# Side-chain substitutions at a nanobody interface with an SCP2 domain

The site on this SCP2 domain-containing protein from Micromonosporaceae mixes nonpolar helical side chains with arginines and the polar groups of a short strand. A binder has to cover the oily surface while compensating any polar group that it takes out of water.

Target sequence: MSEATTAFFKDLERRGYEPLLMKTTGTVRFDLHEGAHTTHWFVRIDRGQLRVSREDLKADATIGLSPALFEELAAGRKHGIAASLRGDLTVSGDPRLFVQVERLFPGDPHSRGPRPAFEREVR

Starting nanobody (VHH): QLQLVESGGGLVQAGGSMRLSCAASRNIDGYIVGWHRQAPGKQRELVAKIFLYYVYYADSVKGRFTISRDNTKNTVYLQMNSLKVEDTAVYYCAAGELNKPPKYWGQGTQVTVSS

In silico complex, binder last:
């Protein structure tokens, strides 16, 4: 378990509320795969209120990725949707909720809202 | 049931440009929409895809092709510049859910690049 991953989720719990998610309710589980070992992080969002746990529960959206990719996302060097389009992560469940949770990561270009007709190549 | 209709194909000289359009029968937010192509005797291959404002390109077309969408018209475009003879193919518009194979396909439009 990387220190960057733990720090990211501790920061979410300390933050407690995310205004960009004020109209969002749902659950997201991050499954970090390292060989045969999988670590779970469970995030409950209730109209912007954030709760983090290590529970292995069914979520409205489940995101599967490597710990290394997660560190890139947490650092803002990569984006989850872009990584999904490259095939570097998997998403099951609600794709709109997956798009919404981007707002929890640093450097999200939509932290102040989407820009119409804005296109960009992802890395 | 999502229907996709391609248009804009035809004959063009190498080095030229062409724009393909893919009109969807309903709102495409929440779908990945992409372009695939199949040259004679070859397997169909992904060219480009778009989800919301995020895009992906096959290496063979990076820097030459641009995928975009018009949020008000349910339409996805493929702008093809610096065309090469090897870009000759039937181009298909396809749509599906994130991280799943495309479920909906258009009939295809022929693009022929002459030297």

All structures here are computed, and every statement about binding rests on a predicted rating of the interface, not a measurement. Residues are numbered sequentially along each chain, not by an antibody scheme. Each step makes one substitution in the parent, the best design so far, and is compared with it.

## CDR2 and CDR3 against the helices and strand

Step 1, Y56R in CDR2, is expected to reduce affinity. The parent's Tyr56 lies against target Leu85 and Arg86, whereas the variant cannot be placed reliably. Arginine removes the ring and brings a positive charge near Arg86, and either could be costly.

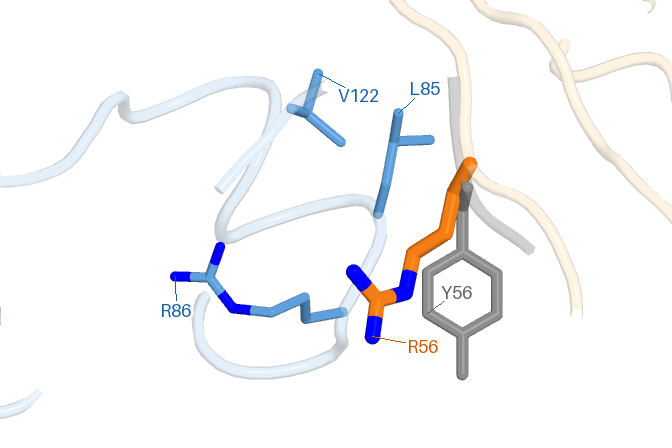
Y56R is shown with target Leu85, Arg86 and Val122, with the old side chain gray, the new one orange and target residues blue. Only one of the repeated predictions is pictured each time, with dashes for its possible hydrogen bonds; the text counts only contacts that most of the models share.

In step 2, N99R in CDR3, computed binding goes down. Binder Asn99 hydrogen-bonds to target Ser84 and the backbone of Leu89 and Val91, and touches Thr90. The arginine's contacts are uncertain, but it is probably too long to replace a compact amide along the strand.

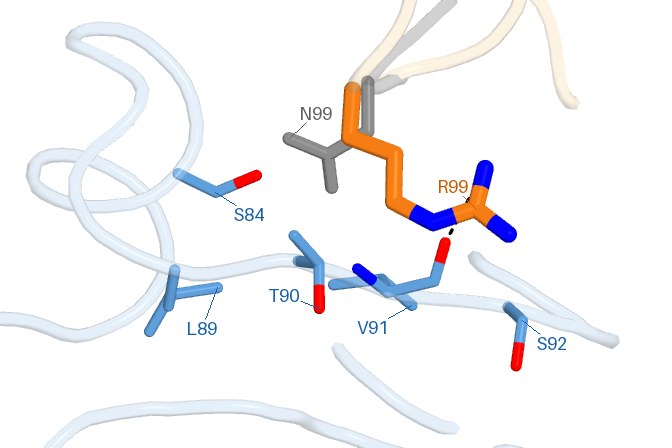
N99R is shown with target Ser84, Leu89, Thr90 and Val91.

Step 3, I50Y in CDR2, leaves predicted affinity about the same, and the parent is kept. Binder Ile50 has no persistent target contact, which may explain the tolerance, although the variant's binding geometry is unresolved.

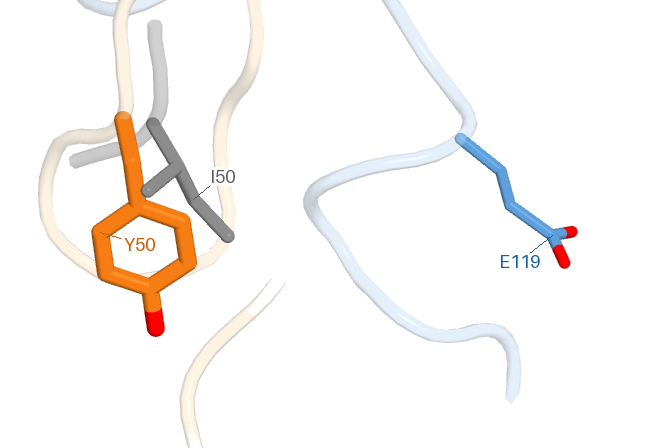
I50Y is shown with target Glu119.

L98D in CDR3, step 4, is disfavored by the calculation. Binder Leu98 rests against target Ser84, Val91 and Phe98. No dependable pose emerges with aspartate, whose charge would presumably be costly to bury in this largely nonpolar patch.

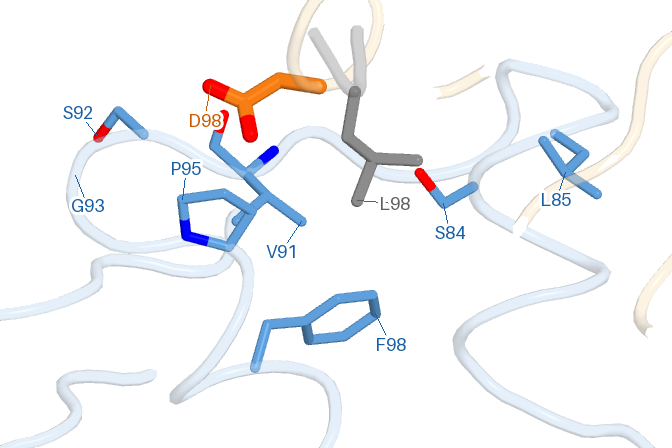
L98D is shown with target Ser84, Val91 and Phe98.

With F51S in CDR2, step 5, predicted affinity decreases. Binder Phe51 covers target Ile81 and Val99, both helical residues. The variant's placement is uncertain, but a small polar serine would likely leave these hydrophobic side chains uncovered.

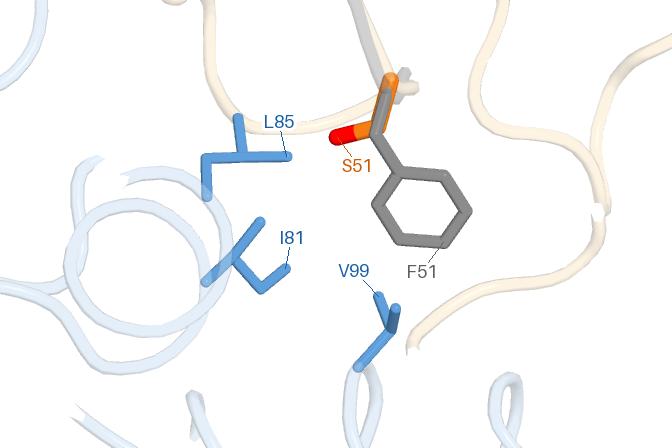
The F51S variant is laid onto the parent's pose beside target Ile81, Leu85 and Val99.

Step 6, Y56M, is expected to give a weaker binder. Methionine could in principle make nonpolar contact with target Leu85 and Arg86, but the model settles on no clear arrangement. Since it is neutral, charge repulsion alone cannot explain this position's sensitivity.

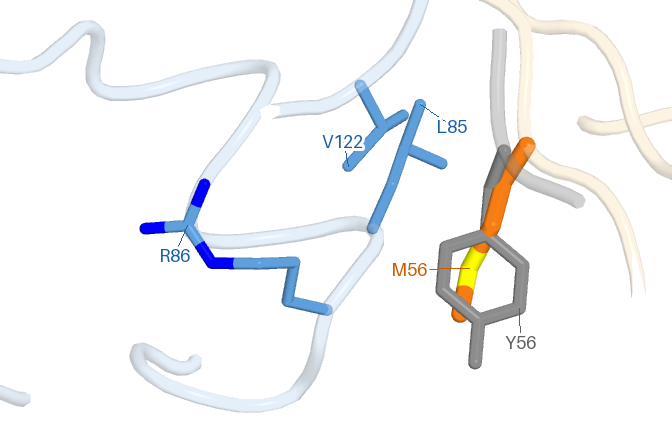
Y56M is shown with target Leu85, Arg86 and Val122.

In step 7, L98V, computed binding goes down. Valine is hydrophobic but shorter than leucine, and its contacts cannot be assigned. Together with L98D, this suggests that fitting against target Val91 and Phe98 takes reach and shape as well as nonpolar character.

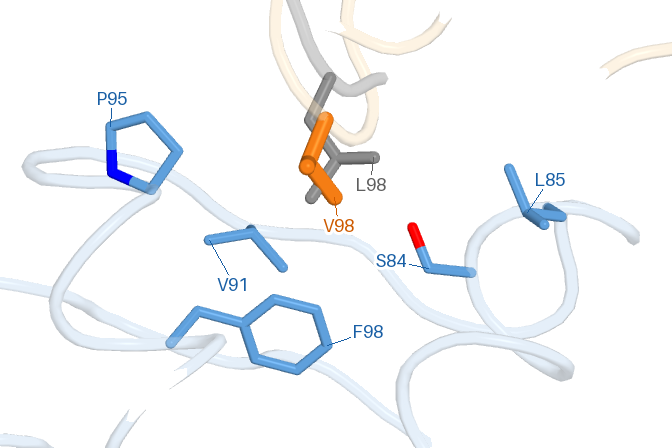
L98V is shown with target Ser84, Val91 and Phe98.

Step 8, F51W, is disfavored by the calculation. Tryptophan offers target Ile81 and Val99 a larger ring, yet yields no trustworthy pose. With both serine and tryptophan ranked lower, the space appears suited to the size of phenylalanine.

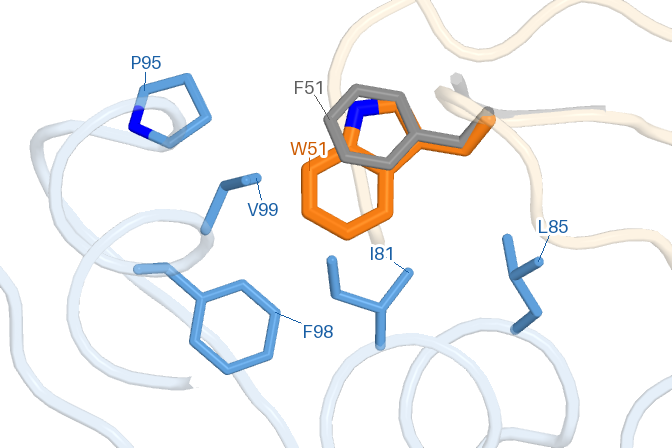
The F51W variant is laid onto the parent's pose beside target Ile81, Leu85 and Val99.

## Around target Leu85 and His79

Step 9, I32K in CDR1, leaves computed binding essentially unchanged and is not carried forward. Binder Ile32 touches target Leu85, while the lysine's placement is unclear. Tolerance of a charged replacement suggests that isoleucine contributes little on balance.

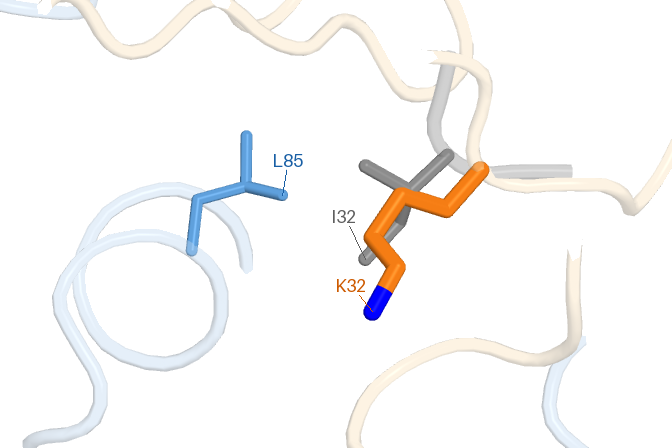
I32K is shown with target Leu85.

Y54R in CDR2, step 10, is expected to reduce affinity. Binder Tyr54 lies against target His79, Ile81 and Val122. The variant has no well-defined pose, but a flexible cation is plausibly a poorer cover for these residues than a flat ring.

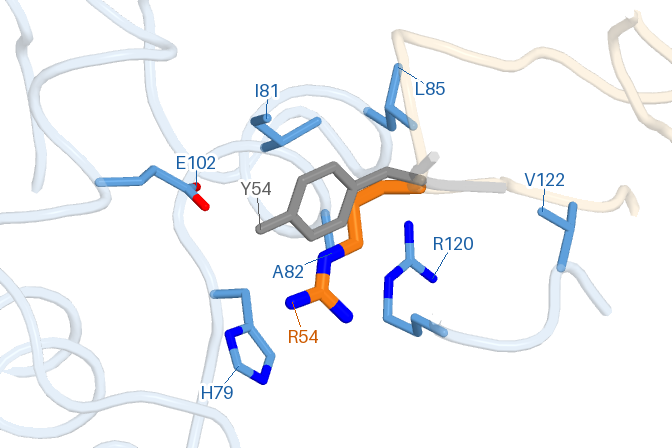
Y54R is shown with target His79, Ile81, Ala82 and Val122.

With N99W, step 11, predicted affinity decreases. The new contacts are undetermined, but tryptophan lacks the amide with which binder Asn99 engages target Ser84 and the nearby backbone. As with arginine, excess bulk and lost hydrogen bonds are likely causes.

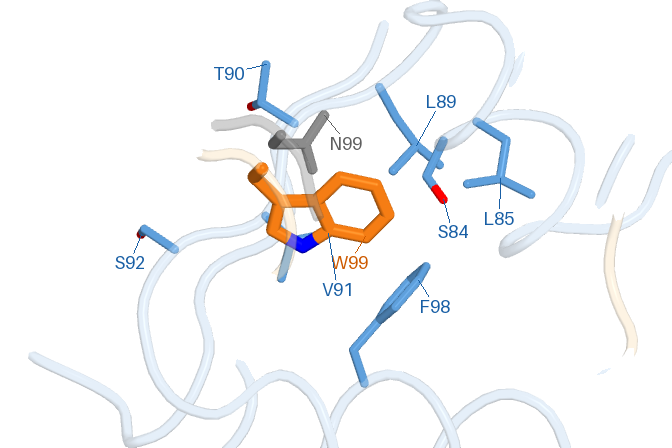
N99W is shown with target Ser84, Leu89, Thr90 and Val91.

Step 12, Y56D, is expected to give a weaker binder. Aspartate might be thought to pair with target Arg86, but no reliable structure supports this. Positive, neutral and negative replacements all rank below tyrosine, which points to a role for its ring against target Leu85 and Arg86.

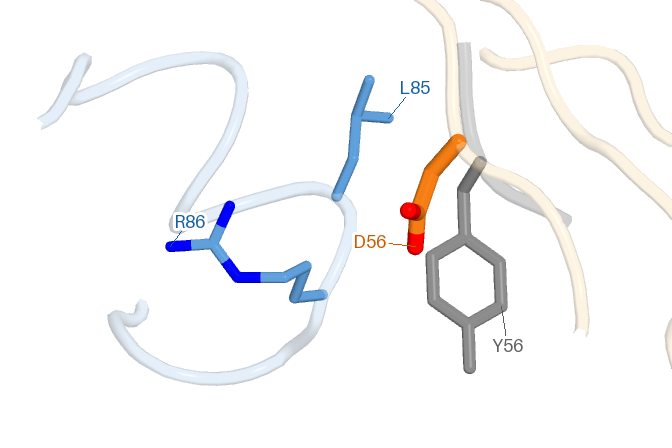
Y56D is shown with target Leu85 and Arg86.

## CDR1 and the helical surface

Step 13, G30Y in CDR1, is expected to enhance affinity, and this variant replaces the starting design as the parent. Binder Gly30 makes no lasting contact, whereas Tyr30 reaches target Pro95, Arg96 and Val99. An aromatic ring suits proline, valine and the aliphatic stem of arginine, so the added packing probably explains the gain. Elsewhere, binder Tyr54 acquires a hydrogen bond to target His79.

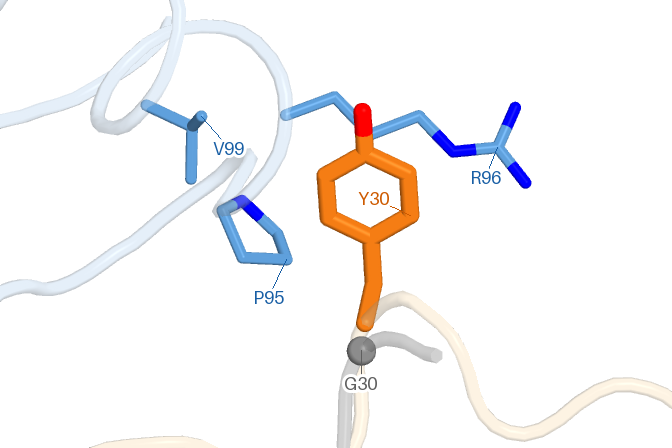
G30Y is shown with target Pro95, Arg96 and Val99.

In step 14, I32V, computed binding goes up, and the substitution joins G30Y in the parent. Valine keeps the contact with target Leu85. Binder Asn99 gains a hydrogen bond to the backbone of target Ser84, while binder Leu98 loses contact with target Val91. The shorter side chain may let the neighboring loops settle differently, an advantage that the long lysine would not offer.

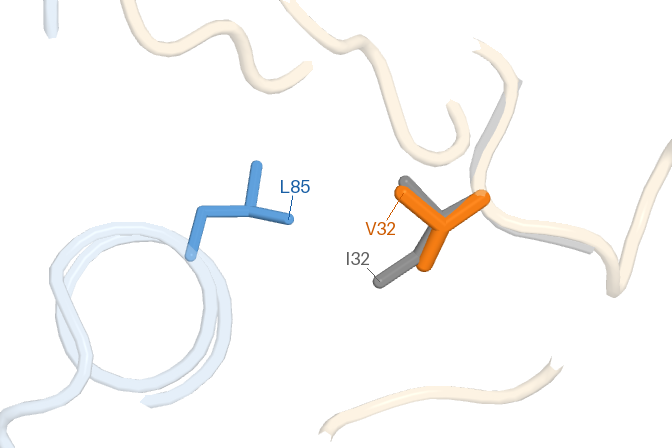
I32V is shown with target Leu85.

## The CDR2 and CDR1 flanks

V55A in CDR2, step 15, is favored by the calculation and is carried forward. Both the parent's valine and the new alanine only graze target Leu85, so local contacts do not explain the result. The nanobody shifts on the target, and its Leu98 regains contact with target Val91, suggesting an indirect effect.

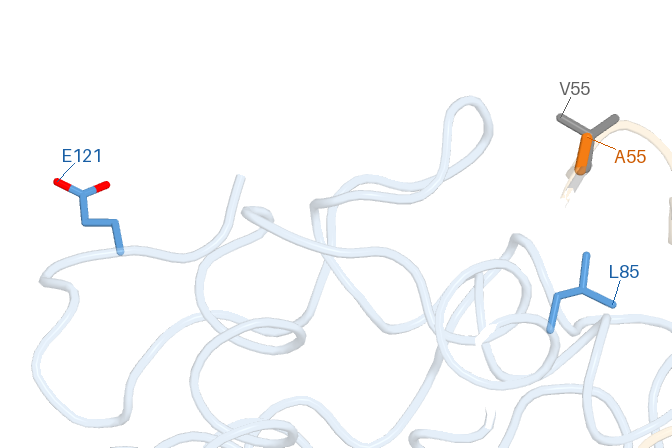
V55A is shown with target Leu85 and Glu121.

Step 16, L52I in CDR2, leaves predicted affinity about level, so leucine stays. Binder Leu52 touches target Val99, and isoleucine touches Ile81 as well. The added contact brings no evident benefit, and either aliphatic shape seems adequate.

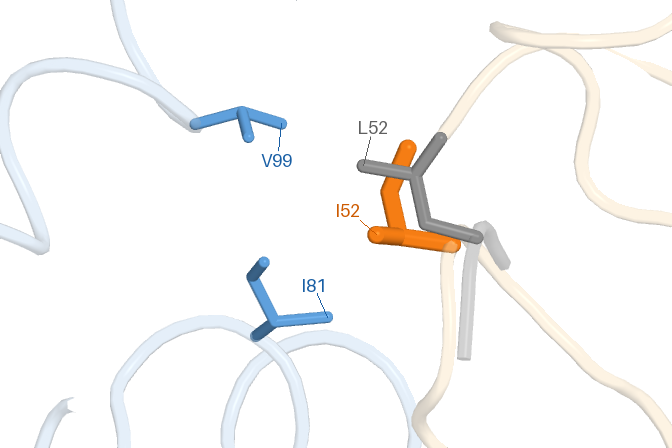
L52I is shown with target Ile81 and Val99, with the parent laid onto the new pose.

With Y54F, step 17, computed binding is about the same, and the parent keeps tyrosine. Phenylalanine preserves the packing against target His79, Ile81 and Ala82 but loses the hydrogen bond to His79. Read alongside Y54R in an earlier parent, this suggests that the ring matters more than the hydroxyl.

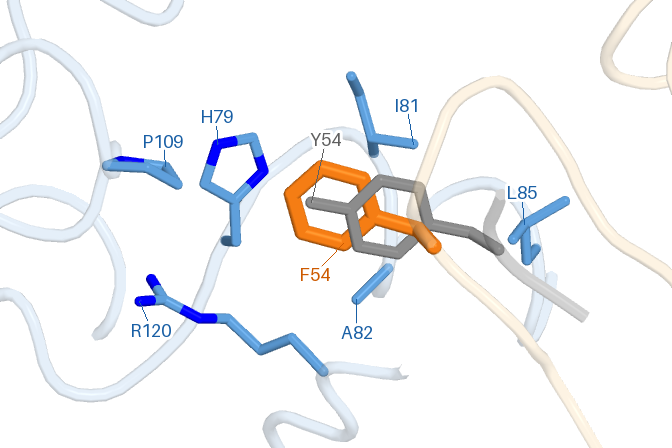
Y54F is shown with target His79, Ile81 and Ala82.

In step 18, Y30P, predicted affinity decreases, and the parent is retained. Proline gives up the tyrosine's contacts with target Pro95, Arg96 and Val99 and forms no stable ones of its own. Like glycine, it apparently lacks the reach to cover this helix.

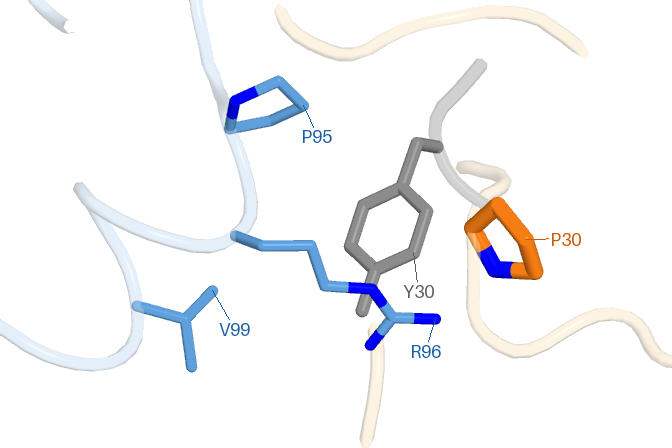
Y30P is shown with target Pro95, Arg96 and Val99.

## The interface as a whole

The best-ranked design carries G30Y, I32V and V55A. It is expected to be a far stronger binder than the starting nanobody, although its interface is predicted with only moderate confidence.

Its sequence: QLQLVESGGGLVQAGGSMRLSCAASRNIDYYVVGWHRQAPGKQRELVAKIFLYYAYYADSVKGRFTISRDNTKNTVYLQMNSLKVEDTAVYYCAAGELNKPPKYWGQGTQVTVSS

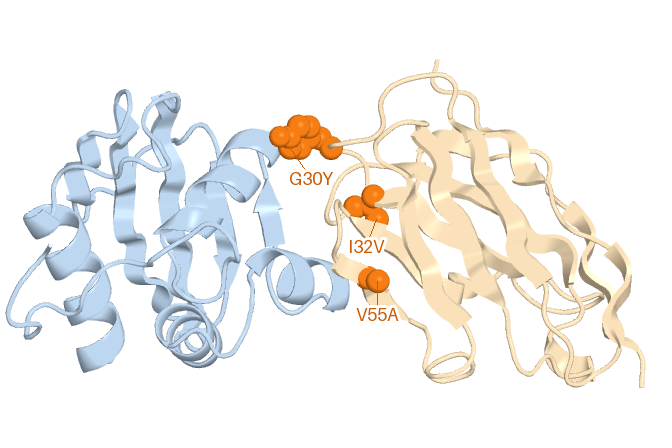
The whole final complex is shown with the target pale blue, the binder pale orange and the side chains changed by G30Y, I32V and V55A as orange spheres.

The predictions favor a binder that covers the target's helices with aromatic rings. Binder Tyr30 lies on target Pro95, Arg96 and Val99, binder Phe51 on target Ile81, Leu85 and Val99, and binder Tyr56 on target Leu85 and Arg86. At binder position 54, either tyrosine or phenylalanine serves against target His79, Ile81 and Ala82.

In CDR3, the calculation prefers leucine at position 98 against target Val91 and Phe98, and the small amide of Asn99 for hydrogen bonds to target Ser84 and the backbone of Leu89 and Val91. Smaller side chains are favored in supporting positions, valine at 32 and alanine at 55, while position 52 accepts leucine or isoleucine. Binder Lys49 hydrogen-bonds to the backbone of target Leu85, but no substitution tests its importance.

The predictions argue against charged residues at binder positions 54, 56 and 98, and against long or bulky ones at 99. They also disfavor removing the aromatic rings, enlarging Phe51 or shortening Leu98, so hydrophobic character appears to help here only when size and shape also fit.